Nanobody replacements against an Erysipelothrix helix-turn-helix regulator

The nanobody covered a largely polar surface of helices and adjoining loops on its target, a helix-turn-helix transcriptional regulator from Erysipelothrix. All structures and binding outcomes described here were computed by a model, and none was measured.

Target sequence: MELKPLLSVVSDYVNDEIDRNNYTQRQFAKISGISQSTLVKIVSHDEKAGINSRSIDTLLKNTNTSLTELFEKYGEYK

Starting nanobody: QVQLVETGGGSVQAGDSLTLSCAASERTSRIYRVGWYRQVPGKEREPVAALYYDSGRTNYADSVEGRFTISRDNAKNTMYLRMSSLKPEDTAVYYCAALMSDPDGDIRLYWGQGTQVTVSS

Predicted complex (target, then binder):
Amino acid sequence: MELKPLLSVVSDYVNDEIDRNNYTQRQFAKISGISQSTLVKIVSHDEKAGINSRSIDTLLKNTNTSLTELFEKYGEYK
Amino acid sequence: QVQLVETGGGSVQAGDSLTLSCAASERTSRIYRVGWYRQVPGKEREPVAALYYDSGRTNYADSVEGRFTISRDNAKNTMYLRMSSLKPEDTAVYYCAALMSDPDGDIRLYWGQGTQVTVSS
């Protein structure tokens, strides 16, 4: 029962949202409330990138989800 | 404008292998990720495989893990999906997609027009 790192979970979520809705990065920055530079780190699936907890909190609030929901969907290695 | 063109689709029998190709037109933009998606009529398009350019990381759908391999040839500006041990359930229209910079400095997903893969039992 191995869980993915938080940033990997967030990256899978954001990439999935972009793909399903065909968002540009600027469009998703508006929706999520996080900066374009932070989104580049997330979109690149770079698990070692430094992303602060406030950005993750803002993303979750503005996209109406929770860490619980994200880990349920994206939390296990596949 | 960037254009993605899929080739290599067709009809095969269960157990066969098939390789799809996706070629990009001329471009100088940075690519962040490439991927393959598939869609059966009446269902949502689903991800099949993704390759992240910076890290080299790959992701696969559970249904294709161990059977499909995504790869790229940077010299030819082409990516591939090698599909082995094909099953009737793999029948779908397959789309390639690339997440890359546009001329305005945004990052957006570009899609191909799709190629049909049909697997008979």

Residues were numbered sequentially along each chain, without an antibody scheme. At the start, binder R33 in CDR1 and Y37 in the framework converged on target D19. CDR2 lay against target H45 and E47, while CDR3 ran along target T24, Q25 and R26. Each trial made replacements in the best nanobody so far, called the parent sequence, and was compared with it.

Trial 1. R57->I replaced a CDR2 arginine that packed against and hydrogen-bonded to target H45 and formed a salt bridge with E47. The replacement was predicted to stabilize the complex and was carried forward. Isoleucine kept only the packing on H45. The arginine's polar contacts were apparently dispensable, perhaps because exposed charge pairs gain little over contact with water.

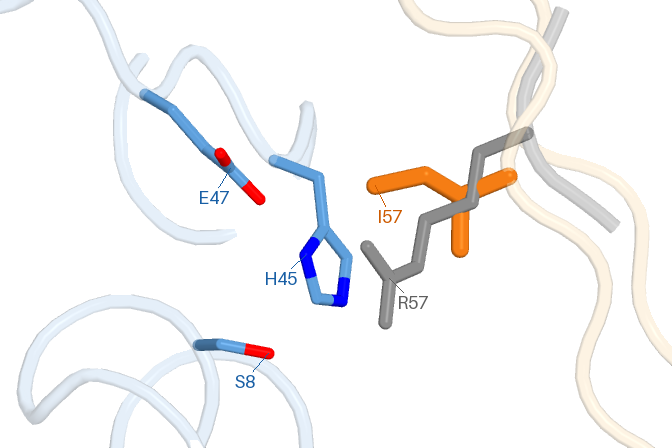
R57->I is shown near target S8, H45 and E47, with the old side chain gray, the new one orange and target residues blue. These views use one predicted model apiece and draw its polar contacts as dashes; the discussion ignores those that don't recur across predictions.

Trial 2. D54->N/L109->Y changed a CDR2 aspartate that grazed target S44 and a CDR3 leucine that rested on target D19. The pair was predicted to destabilize the complex strongly and was dropped. No reliable pose emerged, so the effect of removing a charge could not be separated from that of adding a ring.

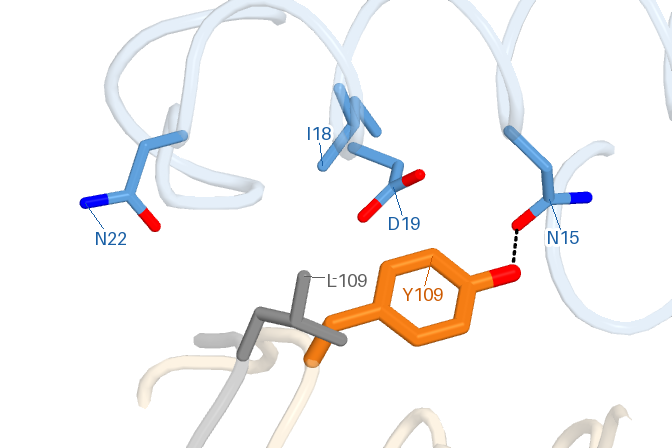
L109->Y is shown beside target N15, I18, D19 and N22.

Trial 3. I57->Y/L109->A altered the residues packed against target H45 and D19, respectively. Predicted to stabilize the complex, both replacements entered the parent sequence. Binder Y57 hydrogen-bonded to target K4 and D12 and packed against those residues, S8 and H45, whereas binder A109 hardly reached D19. Binder Y52 gained hydrogen bonds to target D12 and the S11 backbone, although binder R33 and W111 lost theirs to target N15 and N22. A broad ring tipped with a hydroxyl plausibly suited this polar patch, but neither replacement was tested alone.

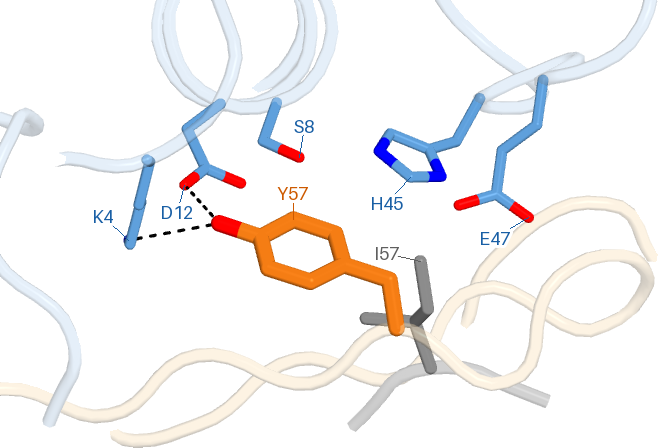
I57->Y is shown among target K4, S8, D12, H45 and E47.

Trial 4. L99->V/R108->F changed two CDR3 residues, which lay against target V43 and T24, respectively. A large destabilization was predicted, and the parent sequence was retained. The variant could not be placed with confidence. Valine may have been too short to reach V43, or phenylalanine poorly suited to the polar surroundings of T24.

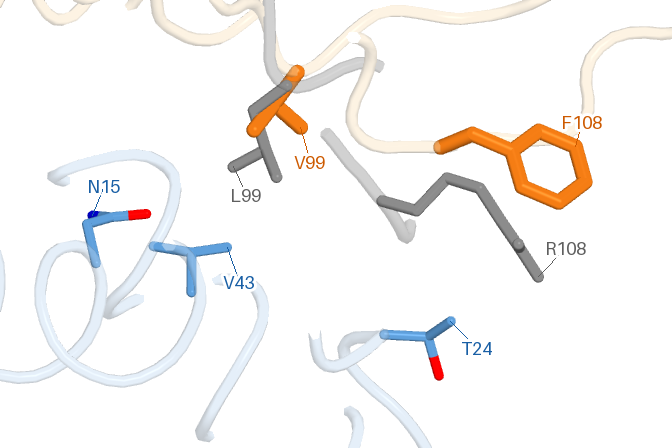
L99->V/R108->F is overlaid on the parent pose near target N15, T24 and V43.

Trial 5. R33->T/R108->L removed two arginines. The first packed against target N15 and formed a salt bridge with D19, and the second touched target T24. Together the replacements were predicted to destabilize the complex severely and were discarded. No dependable pose was found. Loss of the salt bridge was a plausible cause, though the change at binder position 108 may also have mattered.

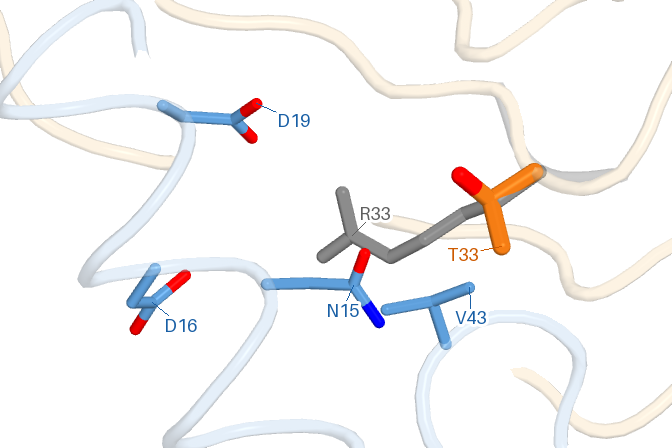
R33->T is overlaid on the parent pose near target N15, D16, D19 and V43.

Trial 6. Y32->L/Y52->V exchanged two tyrosines for aliphatic residues. Binder Y32 rested on target S44, while binder Y52 packed against target S11 and H45 and hydrogen-bonded to D12, N15 and the backbone of S11 and D12. The complex was predicted to be far less stable, so neither replacement was kept. The pose was uncertain, but valine had no hydroxyl to sustain those hydrogen bonds, which probably contributed.

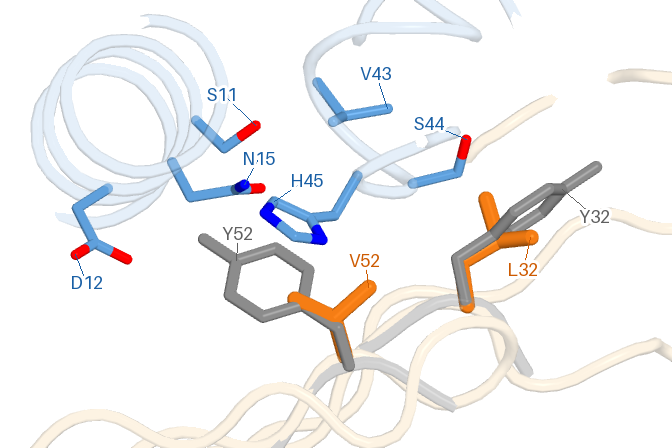
Y32->L/Y52->V is overlaid on the parent pose near target S11, D12, N15, V43, S44 and H45.

Trial 7. Y32->F/Y57->P replaced the tyrosine on target S44 and the one spanning target K4, S8, D12 and H45. This combination was predicted to destabilize the complex greatly and was rejected. It yielded no trustworthy pose. Proline could have both erased the ring's contacts and distorted CDR2, although a cost from losing the hydroxyl of binder Y32 was not excluded.

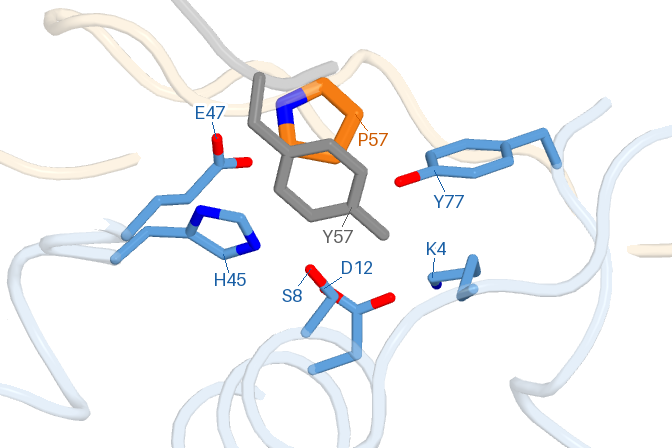
Y57->P is shown with target K4, S8, D12, H45, E47 and Y77.

Trial 8. S101->P/A109->Y changed a CDR3 serine with no persistent target contact and the alanine that grazed target D19. The pair was predicted to stabilize the complex and joined the parent sequence. Binder Y109 hydrogen-bonded to target N15 and packed against I18 and D19, while binder P101 made no lasting contact. The ring may have covered the helix better, and proline may have stiffened the loop. Since tyrosine also occupied position 109 in trial 2, that earlier loss probably reflected D54->N or the different surrounding sequence.

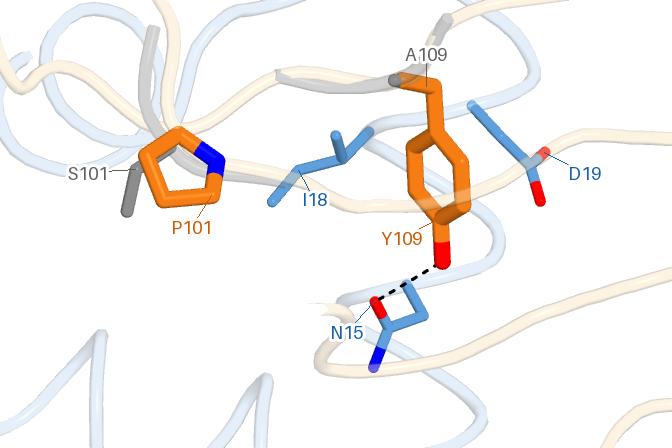
S101->P/A109->Y is shown with target N15, I18 and D19.

Trial 9. R33->Y/S55->I replaced the arginine paired with target D19 and a CDR2 serine that hydrogen-bonded to target H45 and touched E47. The prediction was a sharply destabilized complex, and the parent sequence stood. No pose was well defined. Either replacement could have been responsible, since one removed a charge and the other put a branched hydrocarbon in place of a small hydrogen-bonding group.

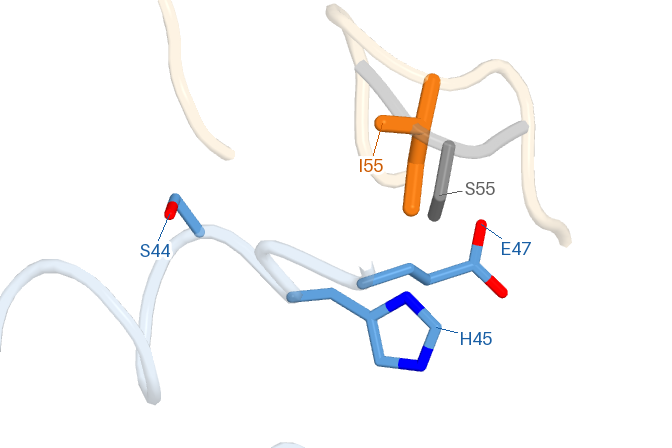
S55->I is overlaid on the parent pose near target S44, H45 and E47.

Trial 10. Y109->W enlarged the ring that lay on target I18 and D19 and hydrogen-bonded to N15. This single replacement was predicted to destabilize the complex strongly and was not adopted. The variant had no reliable pose. Aromatic character alone thus appeared insufficient, possibly because the indole was too bulky or could not reproduce the bond to N15.

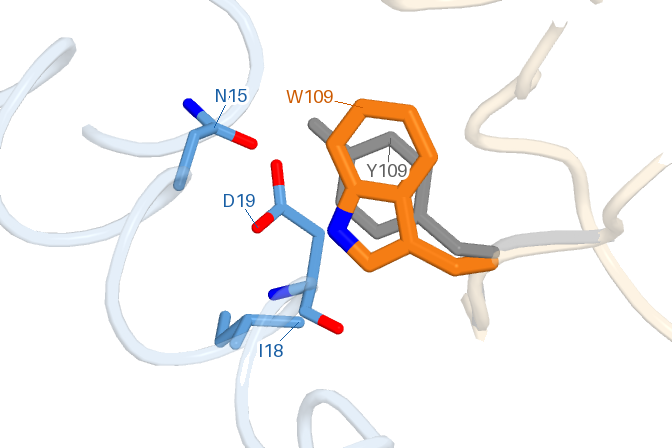
Y109->W is overlaid on the parent pose near target N15, I18 and D19.

Trial 11. Y57->R/Y109->W replaced the tyrosine bonded to target K4 and D12 and the one bonded to target N15. A much less stable complex was predicted, and the variant was set aside. The nanobody adopted a different pose, with its R57 touching target T68 and forming a salt bridge with E72. Its W109 packed against target L3 and F71 and hydrogen-bonded to the K4 backbone. These contacts apparently did not compensate for losing the original arrangement.

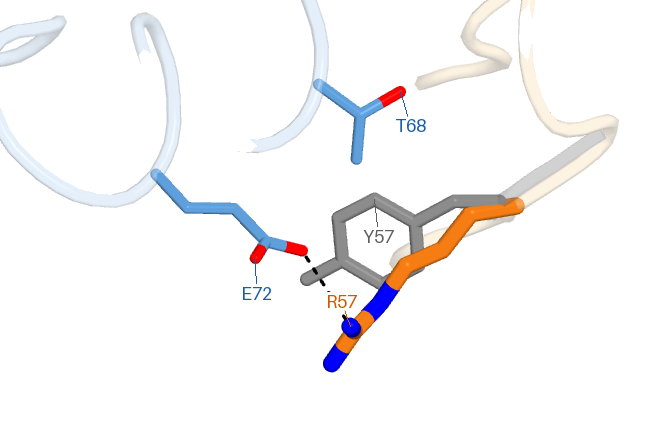
Y57->R is shown near target T68 and E72, with the parent nanobody overlaid on the variant's pose.

Trial 12. R33->Y/Y109->T changed two residues that both contacted target N15 and D19. The replacements were predicted to destabilize the complex heavily and were dropped. No convincing placement was obtained. Losing a positive charge and a ring from the same stretch of helix offered a likely explanation, with the share of each unresolved.

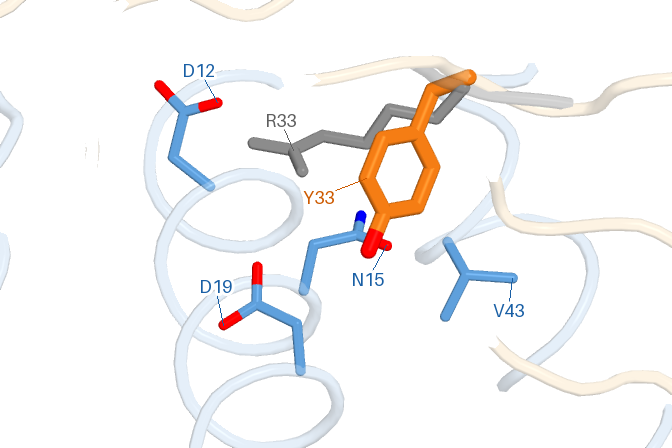
R33->Y is overlaid on the parent pose near target D12, N15, D19 and V43.

Trial 13. I107->L/Y109->L replaced a CDR3 isoleucine that packed against target Q25 and shared a backbone hydrogen bond with it, along with the tyrosine on target N15, I18 and D19. The predicted destabilization was large, and the parent sequence remained. Binder L107 preserved both Q25 contacts, but binder L109 touched only D19. Binder Y32 and Y52 also lost their contacts with target S44 and S11, respectively. This pattern pointed toward position 109 without isolating it.

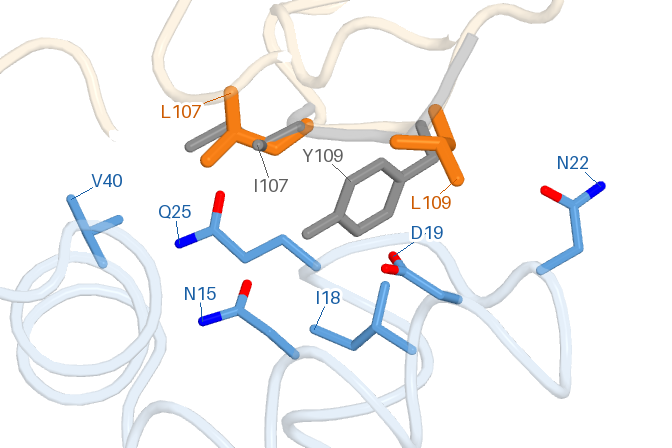
I107->L/Y109->L is shown with target N15, I18, D19, N22, Q25 and V40.

Trial 14. Y32->G/D104->Y changed the tyrosine on target S44 and a CDR3 aspartate whose backbone hydrogen-bonded to target R26. The pair was predicted to destabilize the complex greatly and was discarded. Binder G32 made no steady contact, and binder Y104 only brushed R26. That arginine gained a backbone hydrogen bond with binder G105 and a salt bridge with binder D106, but these seemingly failed to offset the lost contacts or a more flexible CDR1.

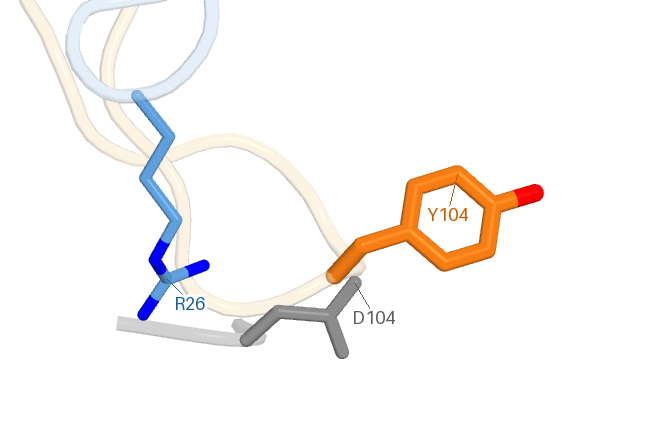
D104->Y is shown beside target R26.

Trial 15. Y32->M/S55->R replaced the tyrosine against target S44 and the serine against target H45 and E47. Severe destabilization was predicted, leaving the parent sequence unchanged. The pose was unresolved, so no contacts explained the result. Although arginine could in principle have paired with E47, it may have been too large for the site, or the loss of the ring may have dominated.

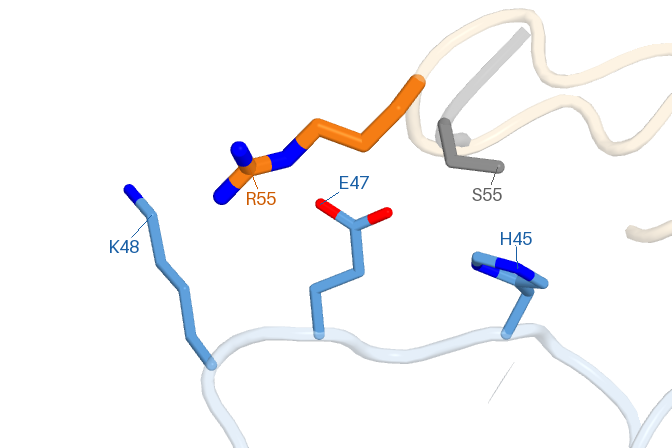
S55->R is shown near target H45, E47 and K48.

Trial 16. P101->S/Y109->I restored serine at a position without steady contacts and replaced the tyrosine on target N15, I18 and D19. The pair was predicted to destabilize the complex strongly and was not kept. Binder S101 again made no lasting contact, and binder I109 packed against target D19 and N22. As in trial 13, contacts with target S44 and S11 disappeared. The repetition suggested that aliphatic residues at position 109 seated the nanobody differently, though removing proline may have contributed.

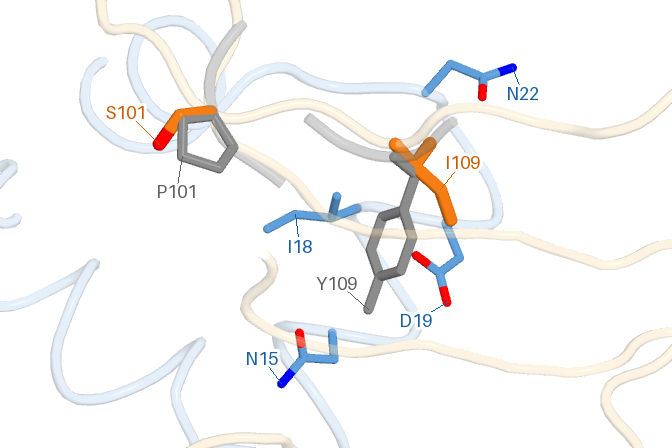
P101->S/Y109->I is shown with target N15, I18, D19 and N22.

The best design came from trial 8 and carried R57->Y/S101->P/L109->Y relative to the start. It was predicted to form a far more stable complex, with a confidently modelled interface.

Final nanobody: QVQLVETGGGSVQAGDSLTLSCAASERTSRIYRVGWYRQVPGKEREPVAALYYDSGYTNYADSVEGRFTISRDNAKNTMYLRMSSLKPEDTAVYYCAALMPDPDGDIRYYWGQGTQVTVSS

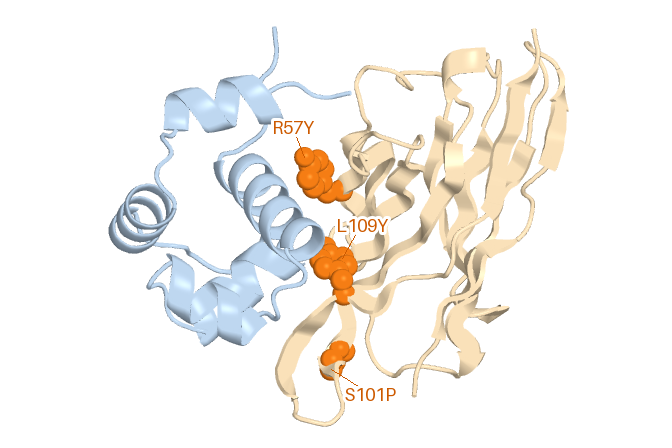
The whole final complex is shown with the target pale blue, the binder pale orange and side chains that differ from the start as orange spheres.

Overall, the predictions favored tyrosines that combined packing with hydrogen bonding: binder Y52 and Y57 around target D12 and H45, and binder Y109 across target N15, I18 and D19. They also favored keeping binder R33 as a positive partner for target D19, binder Y32 against target S44, and the small, polar binder S55 beside target H45. In CDR3, binder L99 supplied hydrophobic packing on target V43, while binder D104 and D106 to R108 held target T24 to R26, partly through backbone hydrogen bonds. Most of these preferences rested on paired replacements, and the contribution of binder P101 was never isolated. The clearest replacement to avoid was tryptophan at binder position 109. The predictions also disfavored combinations that traded Y109 for a smaller residue, removed R33 or R108, enlarged S55, or replaced the tyrosines at positions 32, 52 and 57.